User: Two sequences to work from. The target is a LIC11966 family surface protein from Sphingobacteriaceae, possibly just one domain of it: MNSMTVINGGEKNITEMNSAMQAGDFDKAGKVQQEWSTALDKDIKKVEEIGDFNGDANLQTAILTGLKGYKKIVAEDYPKLIDLRKNKKEDPATEQQLLNNINNALEVMANGVNEASGKFERDHAKK
The starting binder, a nanobody, is the first baseline: QVQLVESGGGLVQAGGSLRLSCAASGATSSLNSMTWFRQAPGKEREFVAAVSLRGDSTTYLPSVKGRFTISRDNAKNTVYLQMSSLKPEDTAVYYCGGSSRKSLSPLIILDYWGQGTQVTVSS

Computed backbone of the complex, before any changes:
Amino acid sequence: MNSMTVINGGEKNITEMNSAMQAGDFDKAGKVQQEWSTALDKDIKKVEEIGDFNGDANLQTAILTGLKGYKKIVAEDYPKLIDLRKNKKEDPATEQQLLNNINNALEVMANGVNEASGKFERDHAKK
Amino acid sequence: QVQLVESGGGLVQAGGSLRLSCAASGATSSLNSMTWFRQAPGKEREFVAAVSLRGDSTTYLPSVKGRFTISRDNAKNTVYLQMSSLKPEDTAVYYCGGSSRKSLSPLIILDYWGQGTQVTVSS
């Protein structure tokens, strides 16, 4: 297993969640949230067990940071957003804050991991 | 808040063209990016294209790059998707979405989305 497999698996969960939310299928959104939480626990453990790759801890750290960020939004922000939209609550300030929290975590993961992955490939190709 | 309304869908022969419009109304000053995505029956949502409302940045699904062009008219609060060289696999309901974020990532969760417009490409 490699770091790209873990990263690509996270994108599947994000895509399924966005699709469920757009469709108004909040039962499916809840199922995705539970499945994603379980997958995150497994992926964090797998990355911790692999350790760094040829002594390059930057990639491992970026992946772990991103996965833990995802775990936080899956545990805290997504359930609240699902509830807010499922019950059609008119609370735009809370909804905006939840969307900001979620999108910040997604952006940090994408940018941080992609940058570390590109650096890792350059560093190890030059050897 | 923000309402998004798509129009311009229809039935077109393969190789043909369509121009989709997404009109935004309400608190539109909060939007920084707009996105087209599509969904075919039995499939998950698929990102198509995104455009920055504050700069010149665009992003495209690789399979539509060169065939589709996203553009905007800020005076009309409208974003367009010009579709050319249409193929049967482009058949889908096309949705526009909006975000208060500048990111054009296909993974961003959208603040708003419309009800969609059907595009059908016959062979």
Where does the binder sit?

Reply: On a helical surface of the target, numbering each chain sequentially. Binder CDR3 does much of the work. Its L107 packs on target E11 and I14, I109 on target L99 and I102, and R101 pairs with target E107. From the framework, binder W113 covers target M21, Q22 and R85, while E44 pairs with target K28. All of this is computed: a structure prediction model's interface score, not a laboratory assay, decides how each variant fares.

User: I'm curious whether I109D with L110Y leaves the target bound more firmly than the baseline does.

Reply: Binder I109 packs on target L99 and I102, and its backbone hydrogen-bonds to target N103. Neighbouring L110 only grazes target R85 and L99. The prediction is no, less firmly, so the baseline stays. The model can't place this variant reliably, so its new contacts are unknown. A likely problem is D109, which would put a charge where a greasy side chain sat, though the pair doesn't separate the two mutations.

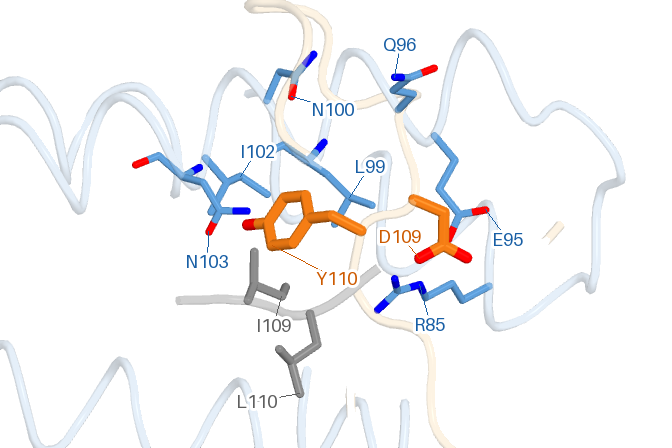
I109D and L110Y near target residues R85, L99, I102 and N103, with the old side chains gray, the new ones orange and the target's residues blue. Throughout, dashed lines are the polar contacts of just the one model drawn; the text follows the consensus of the predictions, so the two can differ.

User: Quick question: does I108A with I109L make the binder bind the target better?

Reply: Binder I108 packs on target N103, beside I109 with its contacts to L99 and I102. No, it is predicted to bind worse, and the baseline is kept. Again the pose is too uncertain to read. I108A removes greasy bulk, which may cost contact, but I109L changes shape at the same time, so neither mutation can be blamed alone.

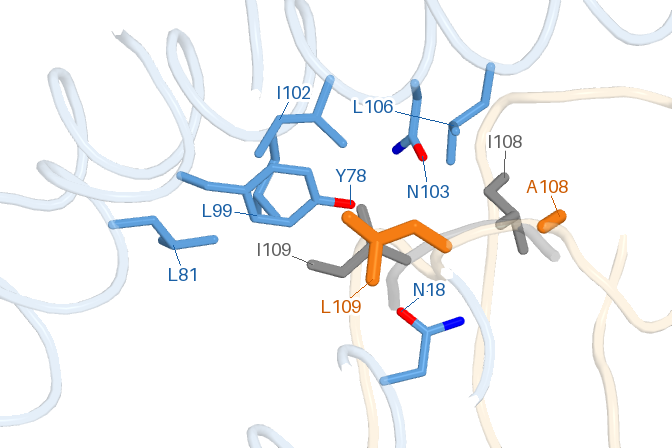
I108A and I109L near target residues N18, L99, I102 and N103.

User: Tell me if S100G compromises binding.

Reply: Binder S100, early in CDR3, has no lasting contact with the target in the baseline. Yes, binding is predicted to be compromised, and the baseline doesn't change. With no dependable pose, the contacts can't explain why. Glycine is more flexible than serine, so a looser loop is one possibility.

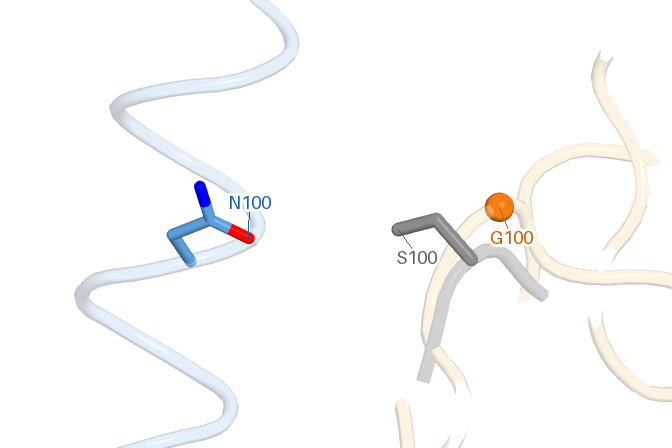
S100G, with target residue N100 nearby.

User: Choose one label for I109Y: beneficial, detrimental or neutral.

Reply: This mutation tests I109 alone, the residue packed on target L99 and I102. Detrimental, by prediction; the baseline holds. The new contacts can't be read with confidence. Tyrosine is larger than isoleucine and carries a polar hydroxyl, so it may fit this greasy patch poorly.

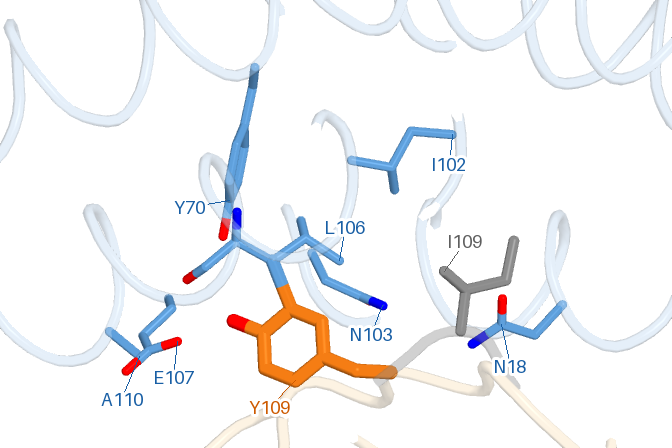
I109Y near target residues I102, N103, L106 and E107.

User: I'd like your insight on R101G: is the target held more firmly than by the baseline?

Reply: Binder R101 packs on target N103, hydrogen-bonds to target N104 and forms a salt bridge with target E107. No, less firmly, according to the model, so R101 remains in the baseline. The variant's pose is unreliable, but glycine has no side chain to replace any of those contacts, and losing the positive charge opposite E107 is the probable cost.

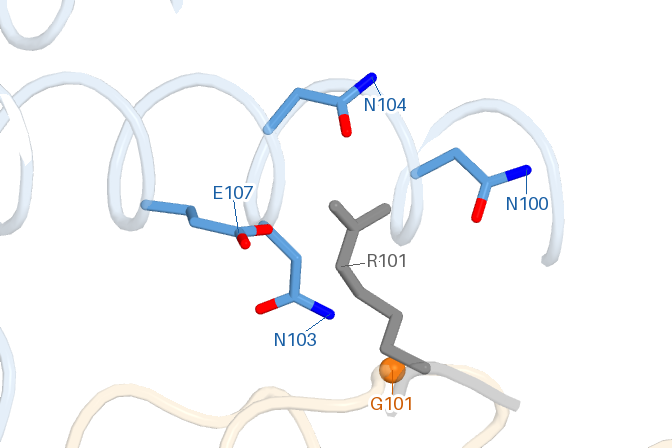
R101G near target residues N100, N103, N104 and E107.

User: And does I109H improve binding?

Reply: The same isoleucine is replaced, with its packing on target L99 and I102 at stake. No, the variant is expected to bind worse, and the baseline stands. Its contacts remain unresolved. Histidine is more polar than isoleucine, which probably suits these greasy neighbours less well.

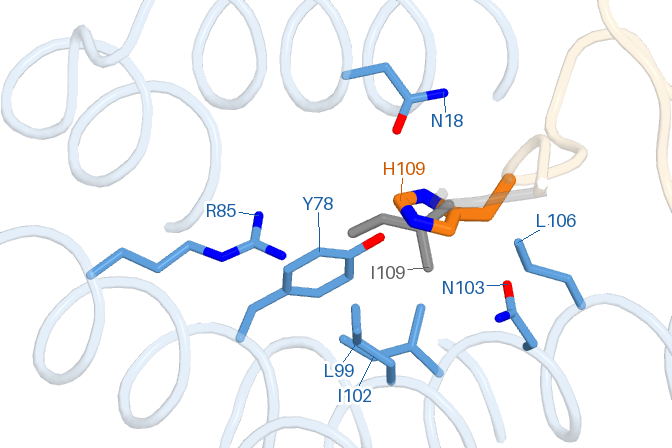
I109H near target residues L99, I102, N103 and L106.

User: Does L110Y on its own compromise binding?

Reply: Binder L110 only brushes target R85 and L99. Yes, the prediction is that binding is compromised, so L110 is retained. No trustworthy pose shows what Y110 does. Its larger, aromatic side chain may be hard to accommodate, but the contacts don't settle it.

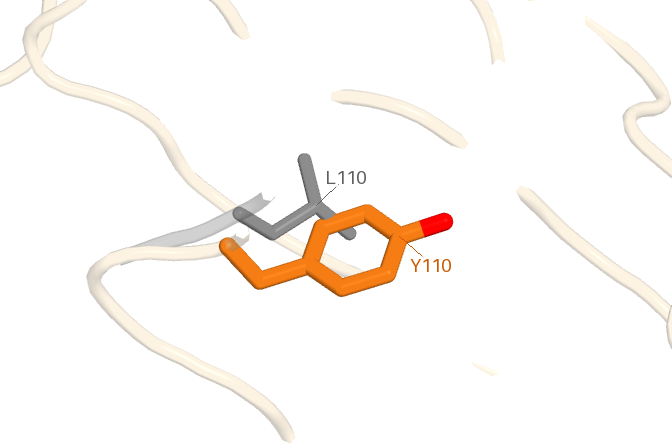
L110Y in CDR3, with no target residue close enough to be drawn.

User: Pick a label for I109T: beneficial, detrimental or neutral.

Reply: I109 still has its packing on target L99 and I102 to lose. Detrimental, the model predicts, and the baseline is unchanged. The pose is unclear here too. Threonine is smaller and more polar than isoleucine, so it probably offers less greasy contact.

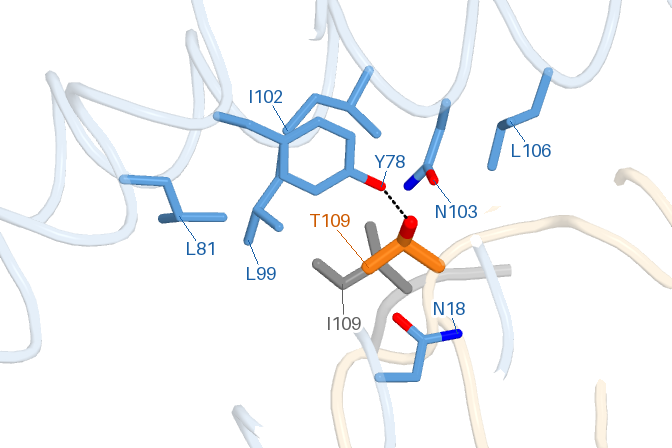
I109T near target residues L81, L99, I102 and N103.

User: Does A27R with I109M hold the target more firmly than the baseline?

Reply: Binder A27, in CDR1, has no steady target contact; I109 has the packing already described. Yes, much more firmly in the prediction, and this variant becomes the new baseline. M109 now packs on target M21, Y78, L81 and L99 and keeps the backbone bond to N103, while the backbone of binder I108 gains a bond to target N18. Methionine's long, greasy side chain plausibly suits this patch. R27 still makes no steady contact, but its share in the gain is untested.

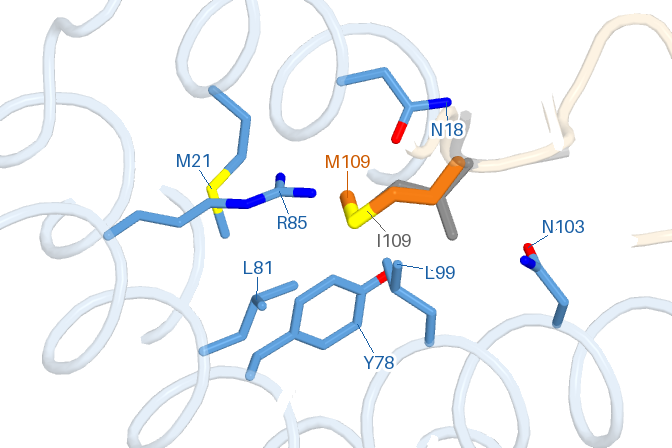
I109M near target residues M21, Y78, L81, L99 and N103.

User: On that new baseline, does S103N make binding better?

Reply: Binder S103, in CDR3, has no steady target contact. No, it is predicted to bind far worse, and the baseline stays. The model gives no reliable placement, so the contacts leave the drop unexplained. Asparagine is bulkier than serine, which might disturb the loop.

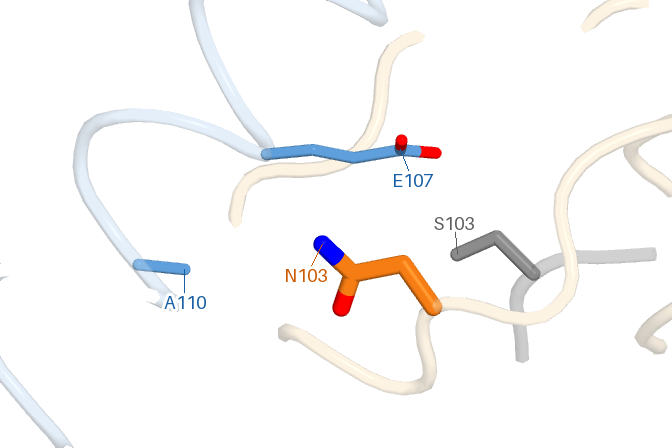
S103N near target residues E107 and A110.

User: Does I108A, this time alone, compromise binding?

Reply: In the current baseline, the backbone of binder I108 bonds to target N18. Yes, binding is predicted to be severely compromised, so I108 stays. The binder shifts: A108 now makes backbone bonds with target T5 and I7, and both L107's bond to N18 and W113's bond to the backbone of Q22 disappear. Alanine keeps a backbone but loses greasy bulk, so that bulk probably helps hold the pose.

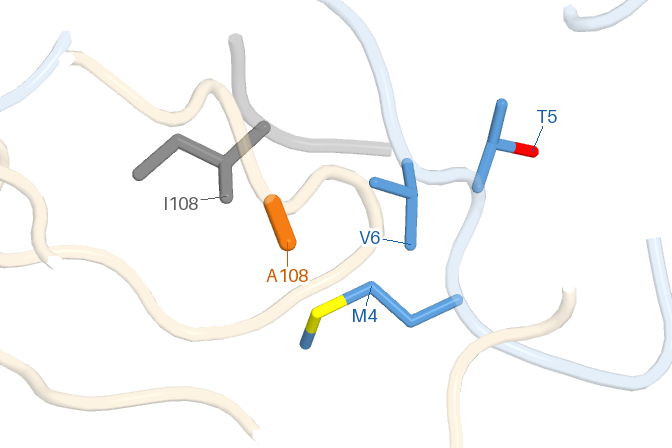
I108A near target residues M4, T5 and V6.

User: One label for L107V: beneficial, detrimental or neutral?

Reply: Binder L107 packs on target E11 and I14, and its backbone bonds to target N18. Detrimental, and strongly so in the prediction; the baseline keeps L107. The pose shifts, leaving V107 with only slight contact to I14. Valine is shorter than leucine, so it probably fills this spot less well.

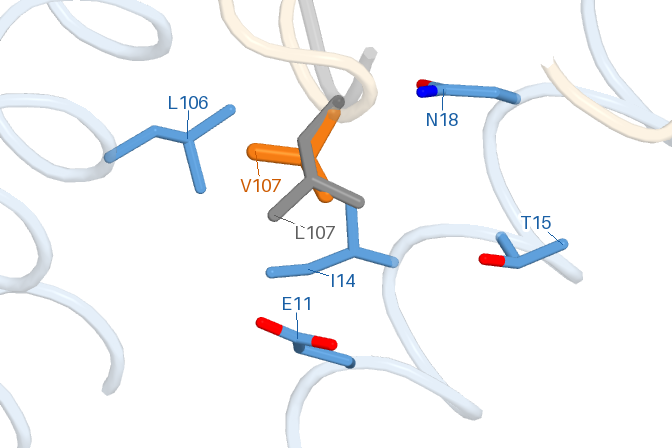
L107V near target residues E11, I14, T15 and N18.

User: Would L110S bind the target more firmly than the baseline?

Reply: Binder L110 now makes a backbone bond to target R85. No, far less firmly, the model predicts, and the baseline is retained. The new contacts can't be trusted. Serine is smaller and more polar, so the loss of leucine's greasy bulk is a likely factor.

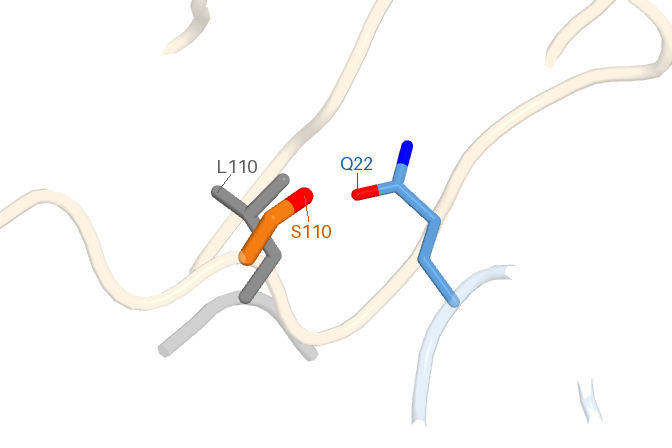
L110S, with target residue Q22 nearby.

User: Does D111G make the binder bind better?

Reply: Binder D111, near the end of CDR3, packs on target L99. Yes, binding is predicted to go up, and G111 joins the baseline. Glycine makes only light contact with target R85, E95 and L99, while framework F37 of the binder now packs on target Q22. Aspartate's charge was probably a poor match for greasy L99.

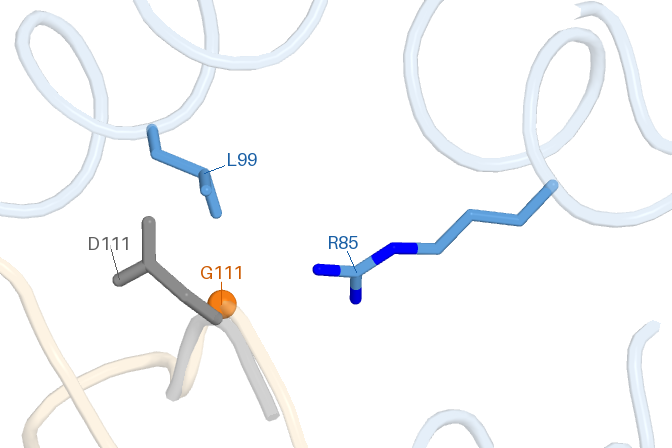
D111G near target residues R85 and L99.

User: Does S100N with L110I compromise binding?

Reply: In this baseline, binder S100 hydrogen-bonds to target Q96, and the backbone of L110 bonds to target R85. Yes, binding is predicted to be badly compromised, so neither mutation is kept. The pose shifts: binder N100 bonds to target N100, and I110's backbone to target N18. Binder F37 loses its packing on Q22, E44 its salt bridge with K28, and R45 its backbone bond to S19. Those losses fit the drop, but the pair doesn't show which mutation causes them.

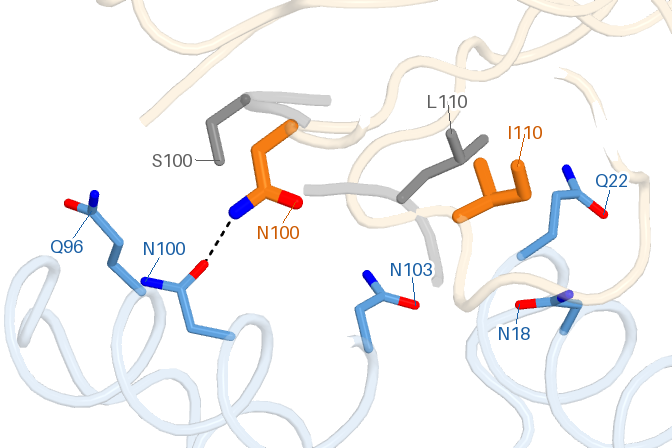
S100N and L110I near target residues N18, Q22, Q96, N100 and N103.

User: Which design is best overall, and what does this target want from a binder?

Reply: The best is the start plus A27R, I109M and D111G, predicted to bind far better than the start, with moderate confidence in its interface: QVQLVESGGGLVQAGGSLRLSCAASGRTSSLNSMTWFRQAPGKEREFVAAVSLRGDSTTYLPSVKGRFTISRDNAKNTVYLQMSSLKPEDTAVYYCGGSSRKSLSPLIMLGYWGQGTQVTVSS

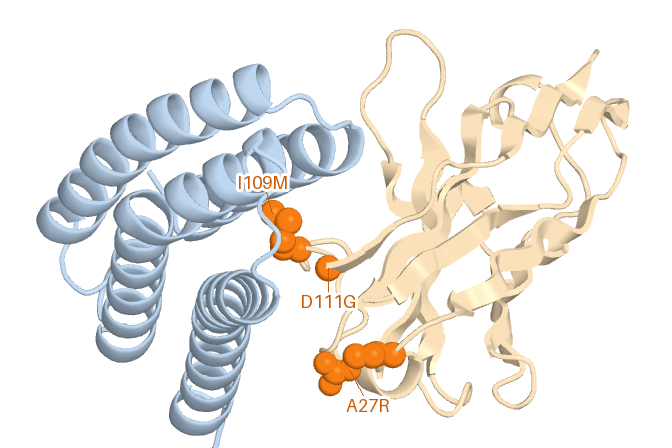
The whole final complex, with the target pale blue, the binder pale orange and the side chains that differ from the start as orange spheres.

Reply: The predictions favor a greasy CDR3 centre with charged partners around it. At binder position 109, they favor a long, flexible, greasy side chain facing target M21, L81 and L99. Methionine scores well there, though it arrived with A27R, while D, Y, H and T all fare worse than isoleucine, D only in a pair. Keep leucine at 107 against target E11 and I14, and isoleucine at 108, where trimming to alanine is costly. Keep leucine at 110 too: Y and S hurt alone, and I hurt alongside S100N.

Keep R101 for target E107 and N104. E44, facing target K28, and W113, over M21, Q22 and R85, also look useful, though neither was mutated. At 111, glycine is favored over a charged aspartate beside L99. Finally, be wary of changing S100 or S103: even a serine without steady target contact can matter, for reasons the contacts don't show.